# A nanobody against the molybdopterin synthase sulfur carrier subunit

The nanobody covered one face of a helix on its target, the bacterial molybdopterin synthase sulfur carrier subunit, along with the neighbouring loops and part of a strand. This surface mixed hydrophobic side chains with acidic and basic ones. All structures and outcomes described here were computed, and none was measured.

Target sequence: MKVRVRMFASLRERTGTSSTDAELPQEATVADLLLELQKRFPALEGCGRVAYAVNSEYAKLEHPLADGDEVALIPPVSGGMDAGNRNP

Starting nanobody sequence: EVQLVESGGGLVQPGRSLTLSCAASGFSFYNNLMGWYRQAPGKQRELVAAIGRATTKYADSVKGRFTISRDNAKNSIYLQMNSLRPEDTALYYCARLQLKGGIIEYVWGQGTQVTVSS

The two are predicted to dock like this:
């Protein structure tokens, strides 16, 4: 299957990319996408806070993906730098 | 709740093979992101291999020598370690990874020692 990946703000800067396609096996989840993106973009390794939204809804690592899904990688909001701030 | 029990560590000679096992329990094991990590004396814990539902990832230092696998019927993951070297000596941990508020959270096993020595 193929999914569209959107990278915002600092993630766009780290990877040099705002949008890319990812080819995944059938039955892949968000976790599988994370592993594949880290292979392609080592700069994503060690990123502390990254939320995943599948088709505009926040998702867990176990969330299954389907062909044509759009997955947004969302870093913490601007100005929310401390570990004590509210999570996204 | 996920509980993890590692086994299969031991003392082996360089060039030999060893298979580590990790038995897991919990509702979402089938879809879980799981992995093997290792920590050598005086070093930080590092990823060795990770397995999702459909993909795998390896540290560069073990590519081509180690293979991670999953057996869902036994709720287990494995690490086949071939062509072992003294620098593979470490305490090996099984882990389950999850996101909580955008932060990766780990559930760790107790670890199993692998020692590679001539």
């Amino acid at each position: 299957m193929k999914v569209r990946v959107r990278m915002f703000a600092s993630l766009r800067e780290r990877t040099g990319t705002s949008s890319t396609d990812a080819e995944l096996p059938q039955e892949a989840t968000v976790a599988d996408l994370l592993l594949e993106l880290q292979k392609r973009f080592p700069a994503l390794e060690g990123c502390g806070r990254v939320a995943y939204a599948v088709n505009s809804e926040y998702a867990k690592l176990e969330h299954p993906l389907a062909d044509g899904d759009e997955v947004a990688l969302i870093p913490p909001v601007s100005g929310g730098m401390d570990a004590g701030n509210r999570n996204p | 709740e996920v509980q993890l029990v590692e086994s299969g560590g031991g003392l082996v000679q360089p060039g030999r093979s060893l298979t580590l096992s990790c038995a897991a329990s919990g509702f979402s094991f089938y879809n879980n992101l799981m992995g093997w990590y290792r920590q050598a004396p005086g070093k930080q814990r590092e990823l060795v291999a990770a397995i999702g539902r459909a993909t795998t990832k390896y540290a560069d230092s073990v590519k081509g020598r180690f293979t991670i696998s999953r057996d869902n019927a036994k709720n287990s993951i494995y690490l086949q370690m071939n062509s072992l070297r003294p620098e593979d000596t470490a305490l090996y941990y099984c882990a389950r990874l999850q996101l909580k508020g955008g932060i990766i959270e780990y559930v760790w096993g107790q670890g199993t020692q692998v020692t590679v020595s001539s």

Numbering is sequential along each chain, with no antibody scheme applied. At the start, CDR2 lay along the target helix around D32 and L35, CDR1 reached from that helix to target L61 and E62, and CDR3 met target R49, V50 and Y52. Each round altered the working design, meaning the best variant up to that point.

## CDR2 and the flanks of CDR3

Round 1 made the mutation A54->V in CDR2, where the alanine rested against target P25 and A28 and hydrogen-bonded through its backbone to target D32. Compared with the start, the mutation was predicted to enhance affinity greatly, and it entered the working design. Valine kept those contacts and added packing against target E27 and D32. Fuller coverage of this loop probably outweighed the loss of the hydrogen bond from binder R53 to the target E27 backbone and of the salt bridge from binder R96 to target E62.

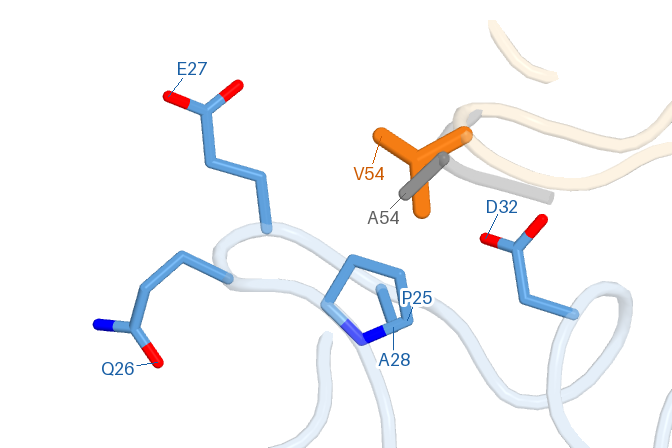
A54->V beside target P25, E27, A28 and D32, with the old side chain in gray, the new one in orange and target residues in blue. Only one of the repeated predictions is pictured each time, with dashes for its possible hydrogen bonds; a bond that most other predictions lack is treated as absent in the text.

Round 2 tried Y106->H in CDR3, at a tyrosine with no consistent target contact. The modelled effect on binding was detrimental, and tyrosine stayed. Histidine also made no lasting contact, while binder K57 lost its packing against target E45. These contacts offered no clear explanation.

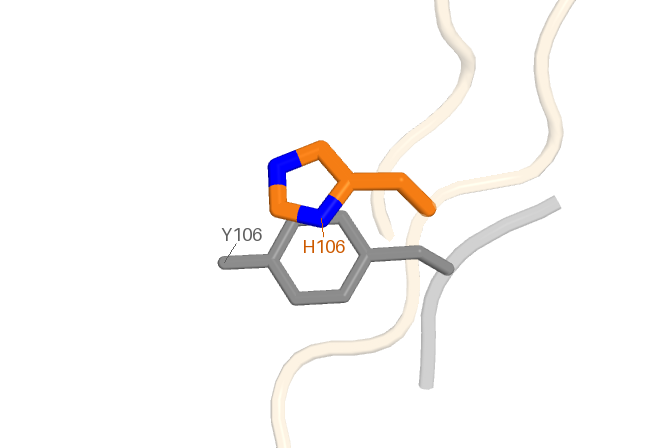
Y106->H, with no target residue near enough to be drawn.

Round 3 combined G52->A in CDR2 with L97->M in CDR3. The glycine had only brushed target D32 and L35, and the leucine had grazed target L61. The pair was expected to strengthen binding, and both were carried forward. Binder A52 settled against target A31 and D32, and M97 lightly touched target L61 and E62. Nearby, binder T55 traded target P25 for L35, and binder V54 lost target E27. The added methyl group may have filled a gap beside the helix, but neither mutation was tested alone.

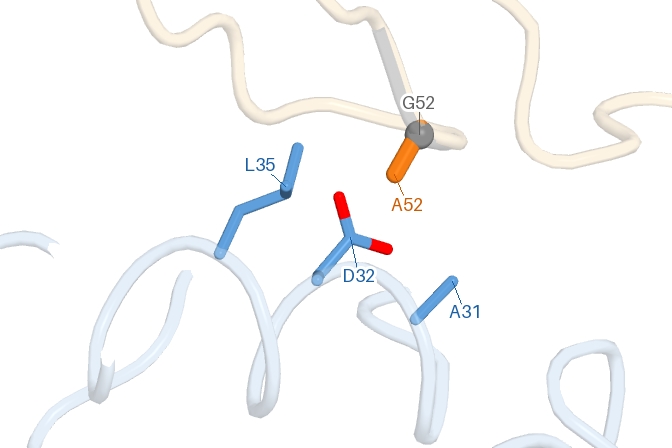
G52->A beside target A31, D32 and L35.

## Along the target helix

Round 4 paired L33->V in CDR1 with I51->T in CDR2. The leucine had lain against target A31, L35 and L61, whereas the isoleucine hardly reached L35. Together they were predicted to reduce affinity sharply and were dropped. The pose shifted: binder V33 kept target A31 and L61 but missed L35, binder K57 also came off L35, and binder N32 lost its hydrogen bond to target E62. Poorer burial of the hydrophobic L35 was a plausible cause, though either mutation could have contributed.

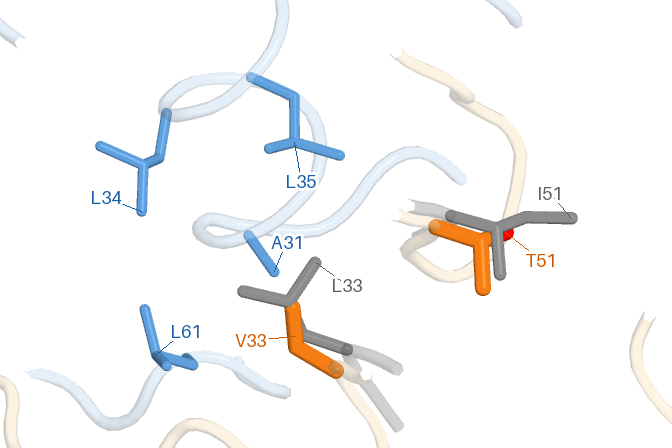
L33->V and I51->T beside target A31, L34, L35 and L61.

Round 5 tested K57->Y in CDR2. The lysine ran along target L35, Q38 and K39 and formed a salt bridge with target E45. In the prediction, the change was highly detrimental to binding, so lysine remained. Tyrosine still met L35, Q38 and K39 but not E45, and the hydrogen bond from binder N32 to target E62 disappeared. A neutral ring apparently could replace much of the lysine's packing but not its charge pairing.

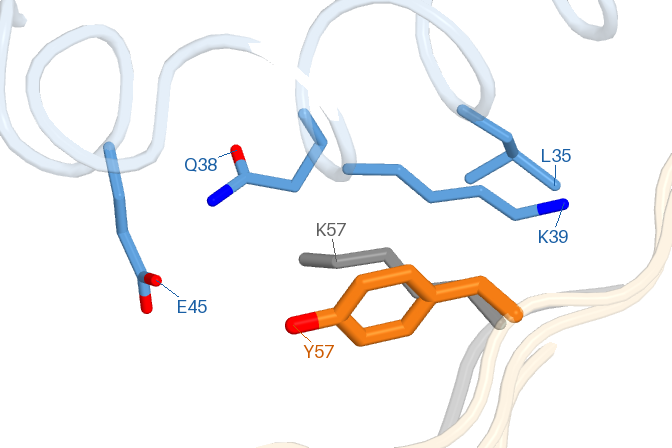
K57->Y beside target L35, Q38, K39 and E45.

Round 6 introduced T55->V in CDR2. The threonine hydrogen-bonded to target D32 through backbone and side chain, and sat against target D32, L35 and E36. Binding was expected to stay about the same, and the working design kept threonine. Valine retained the backbone bond and the packing and added target P25, while binder V54 lost its packing on D32. The hydroxyl's hydrogen bond was gone, suggesting that it was dispensable or that the new packing offset it.

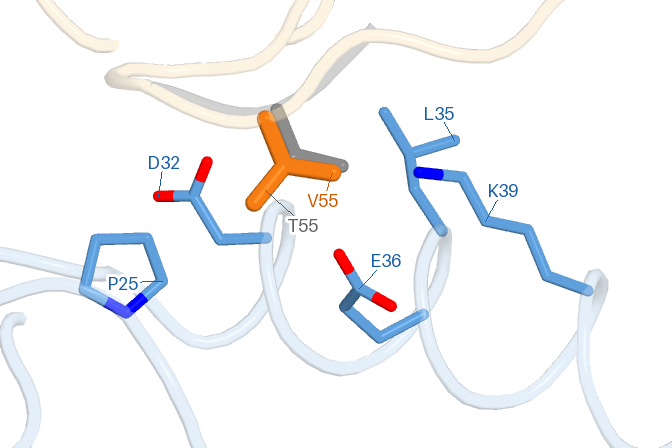
T55->V beside target P25, D32, L35, E36 and K39.

## CDR1 and the surface around target L61

Round 7 made F29->V in CDR1, where the phenylalanine had no stable contact with the target. The mutation was predicted to enhance affinity and joined the working design. Valine did not engage the target either, and binder N32 lost its hydrogen bond to target E62. The contacts did not account for the gain, although an indirect effect on loop shape was possible.

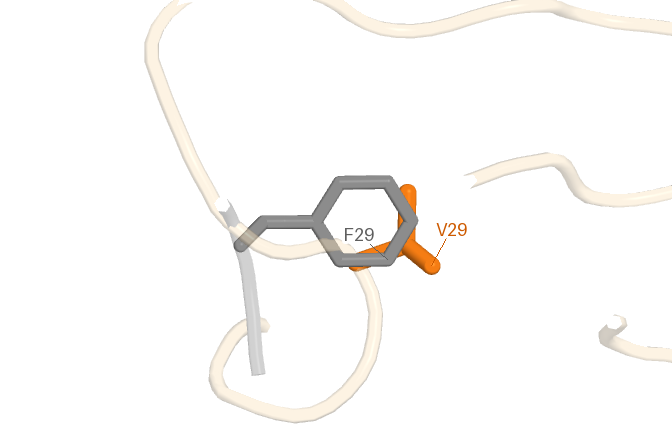
F29->V, with the old binder laid onto the new pose and no target residue close enough to be drawn.

Round 8 tried L33->I alone, replacing the leucine that spanned target A31, L35 and L61. It was modelled as very detrimental to binding and was set aside. Isoleucine touched A31 and L61 but, like valine before it, missed L35. Since leucine and isoleucine are isomers, shape was the likely issue: branching next to the backbone may have kept the side chain from extending across the patch.

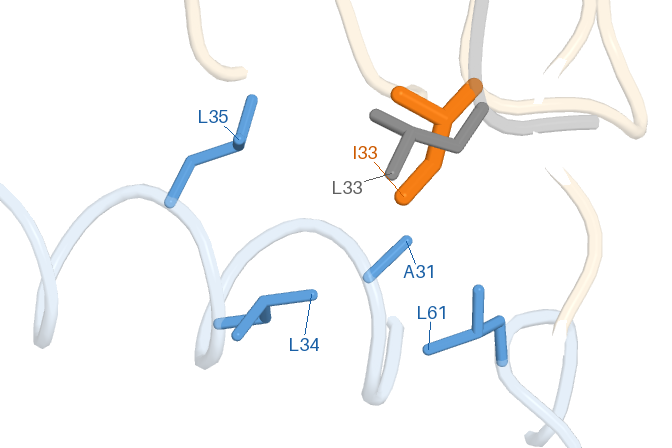
L33->I beside target A31, L34, L35 and L61.

Round 9 tested N31->H in CDR1, at an asparagine that by then only skimmed target E62. The expectation was essentially unchanged binding, and the mutation was not adopted. Histidine made the same glancing contact, and elsewhere binder Y106 gained a hydrogen bond to the backbone of target R86. Binder position 31 seemed too peripheral for this swap to matter.

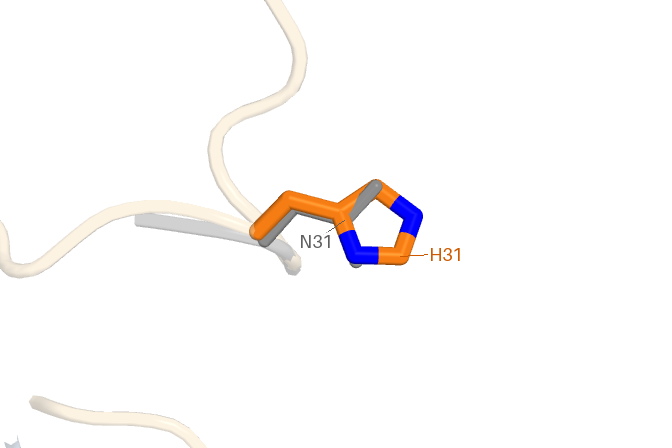
N31->H, with no target residue within drawing distance.

Round 10 combined R53->S in CDR2 with L99->F in CDR3. The arginine lay over target E27 and T29, with its backbone hydrogen-bonded to target D32, and the leucine leaned on target Y52 and L61. Predicted affinity fell far below that of the working design, and neither was kept. Serine preserved the D32 bond and hydrogen-bonded to the E27 backbone, but lost the arginine's packing. Phenylalanine kept the leucine's partners and added target K60. Either removing a long, positive side chain near acidic E27 or crowding the site by Y52 might have been responsible.

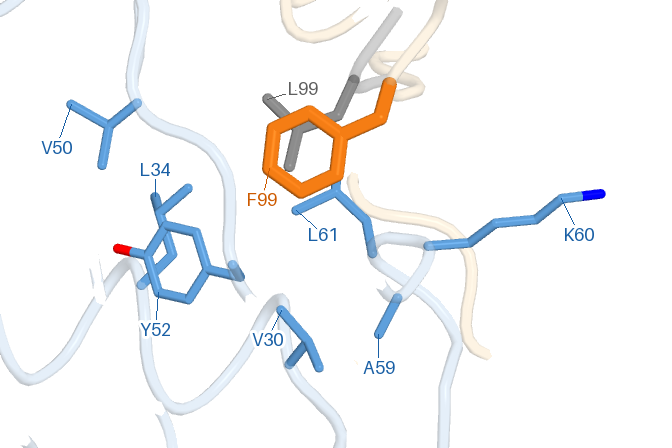
L99->F among target V50, Y52, A59, K60 and L61.

## Around target L35 and its polar neighbours

Round 11 made I51->L in CDR2, where the isoleucine had only marginal contact with target L35. The computed effect on binding was neutral, and isoleucine stayed. Leucine was equally marginal, and binder V54 lost its packing against target D32. A conservative swap with so little exposure to the target probably had little to alter.

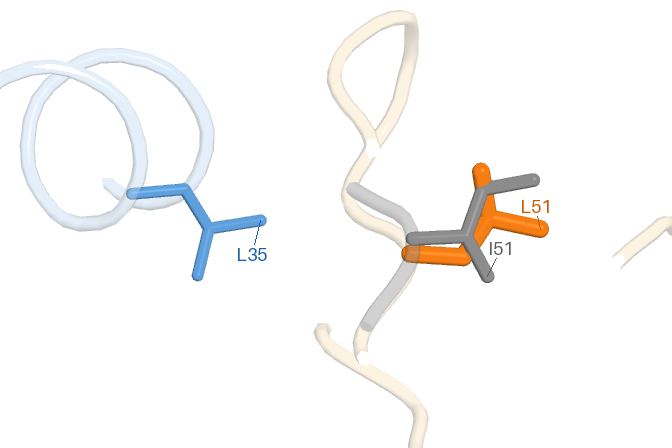
I51->L beside target L35.

Round 12 tried L33->F, again at the CDR1 leucine facing target A31, L35 and L61. It was expected to leave binding much as it was, and leucine was retained. Phenylalanine covered the same residues, though binder K57 lost its hydrogen bond to target Q38. Across the variants at binder position 33, the side chains that reached L35 fared better, which suggested that this contact mattered more than exact size.

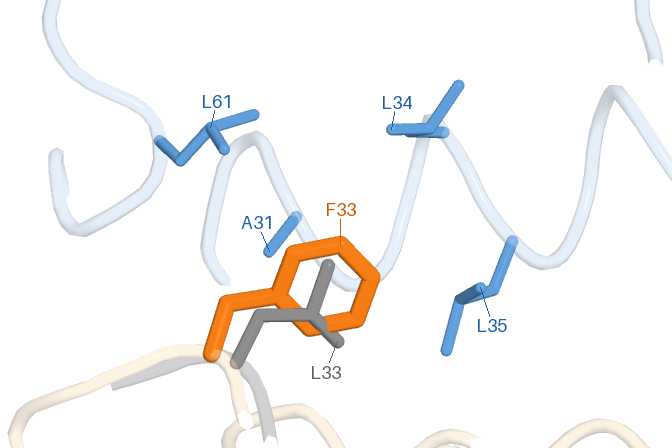
L33->F beside target A31, L34, L35 and L61.

Round 13 introduced T56->E in CDR2, at a threonine whose backbone hydrogen-bonded to target K39. The mutation was predicted to preserve affinity and was not carried forward. Glutamate kept that bond and formed no salt bridge. The interaction ran through the main chain, which probably explained the indifference to a new charge.

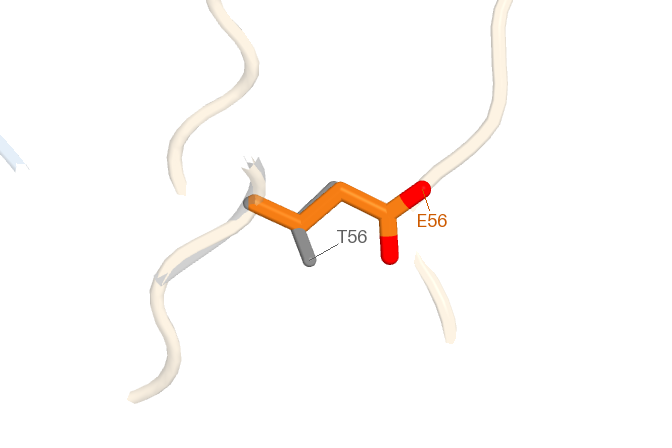
T56->E, with no target residue near enough to be shown.

Round 14 paired T55->V with Y106->H. The threonine still hydrogen-bonded to target D32 and touched target L35 and E36, while the tyrosine now grazed target P88. The pair was modelled as roughly neutral for binding, and the working design stood. Valine again gave up the side-chain bond to D32 and picked up target P25, and histidine had no persistent contact. The contacts did not reveal why the penalty seen with Y106->H in round 2 was absent in this different background.

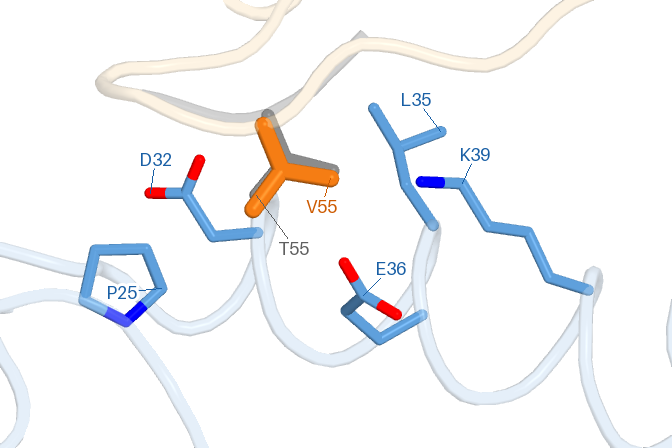
T55->V with target P25, D32, L35, E36 and K39 around it.

Round 15 tested T55->H at the same threonine, set against target D32, L35 and E36. The change was expected to weaken binding and was rejected. Histidine hydrogen-bonded to D32 through backbone and side chain, kept L35 and gained target P25, but lost E36. Threonine and valine had both maintained the E36 contact, so a compact, branched shape may have suited this spot better than a ring.

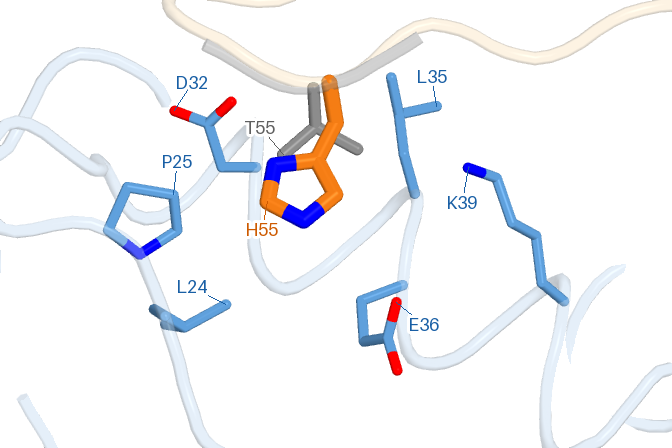
T55->H beside target P25, D32, L35, E36 and K39.

Round 16 made K57->E. The lysine lay along target L35, Q38 and K39, with a hydrogen bond to Q38 and a salt bridge to target E45. The mutation was predicted to reduce affinity greatly and was discarded. Glutamate held only L35, while binder T55 lost target E36 and binder T56 lost its backbone bond to K39. Repulsion from E45 probably loosened this stretch of CDR2, consistent with the preference for positive charge suggested by K57->Y.

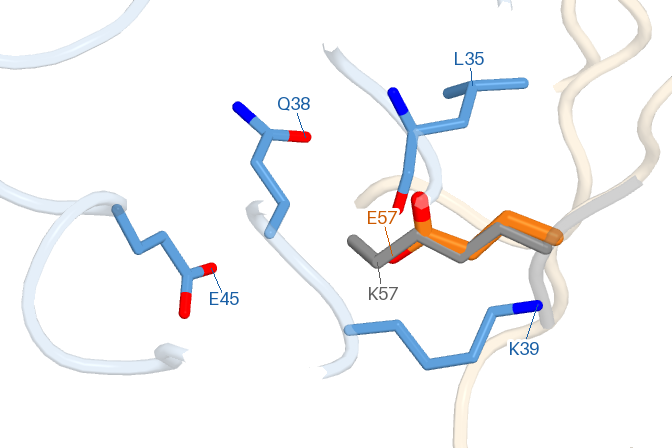
K57->E beside target L35, Q38, K39 and E45.

## The interface as a whole

The best design overall was the one from round 7, carrying F29->V, G52->A, A54->V and L97->M. It ranked far above the start, and its interface was predicted with confidence.

Final nanobody sequence: EVQLVESGGGLVQPGRSLTLSCAASGFSVYNNLMGWYRQAPGKQRELVAAIARVTTKYADSVKGRFTISRDNAKNSIYLQMNSLRPEDTALYYCARMQLKGGIIEYVWGQGTQVTVSS

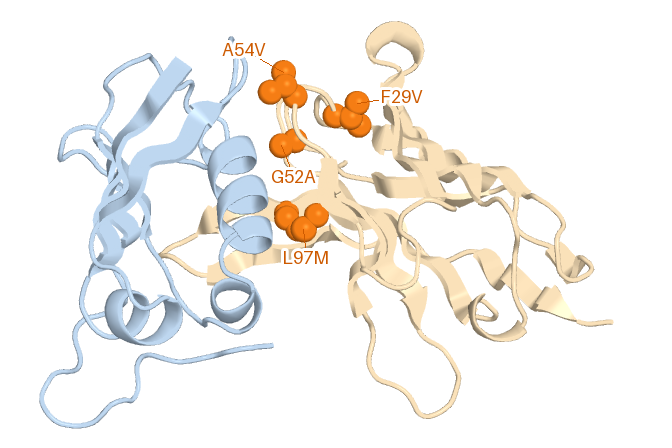
The whole final complex, with the target in pale blue, the binder in pale orange and the side chains that differ from the start as orange spheres.

The predictions favored a binder that fitted CDR2 closely to the target helix, with the backbones of binder R53, V54 and T55 hydrogen-bonded to target D32. At binder position 54, they strongly preferred valine to alanine against the target's P25 to A28 loop. Position 55 suited a compact threonine or valine, and position 57 called for a long, positive side chain able to reach target E45. In CDR1, position 33 needed a hydrophobic residue spanning target A31, L35 and L61, as leucine and phenylalanine did.

In CDR3, binder L99 covered target Y52 and L61, binder I103 lay against target R49, and the backbones of binder G101 and G102 hydrogen-bonded to target R49 and V50, respectively. Binder A52 and M97 were favored as a pair, and V29 for reasons the contacts left open. Binder positions 31, 51 and 56 tolerated the single substitutions tried.

The predictions argued against isoleucine, and probably valine, at binder position 33, histidine at 55, removal or reversal of the charge at 57, and R53->S combined with L99->F. Histidine at binder position 106 was at best neutral.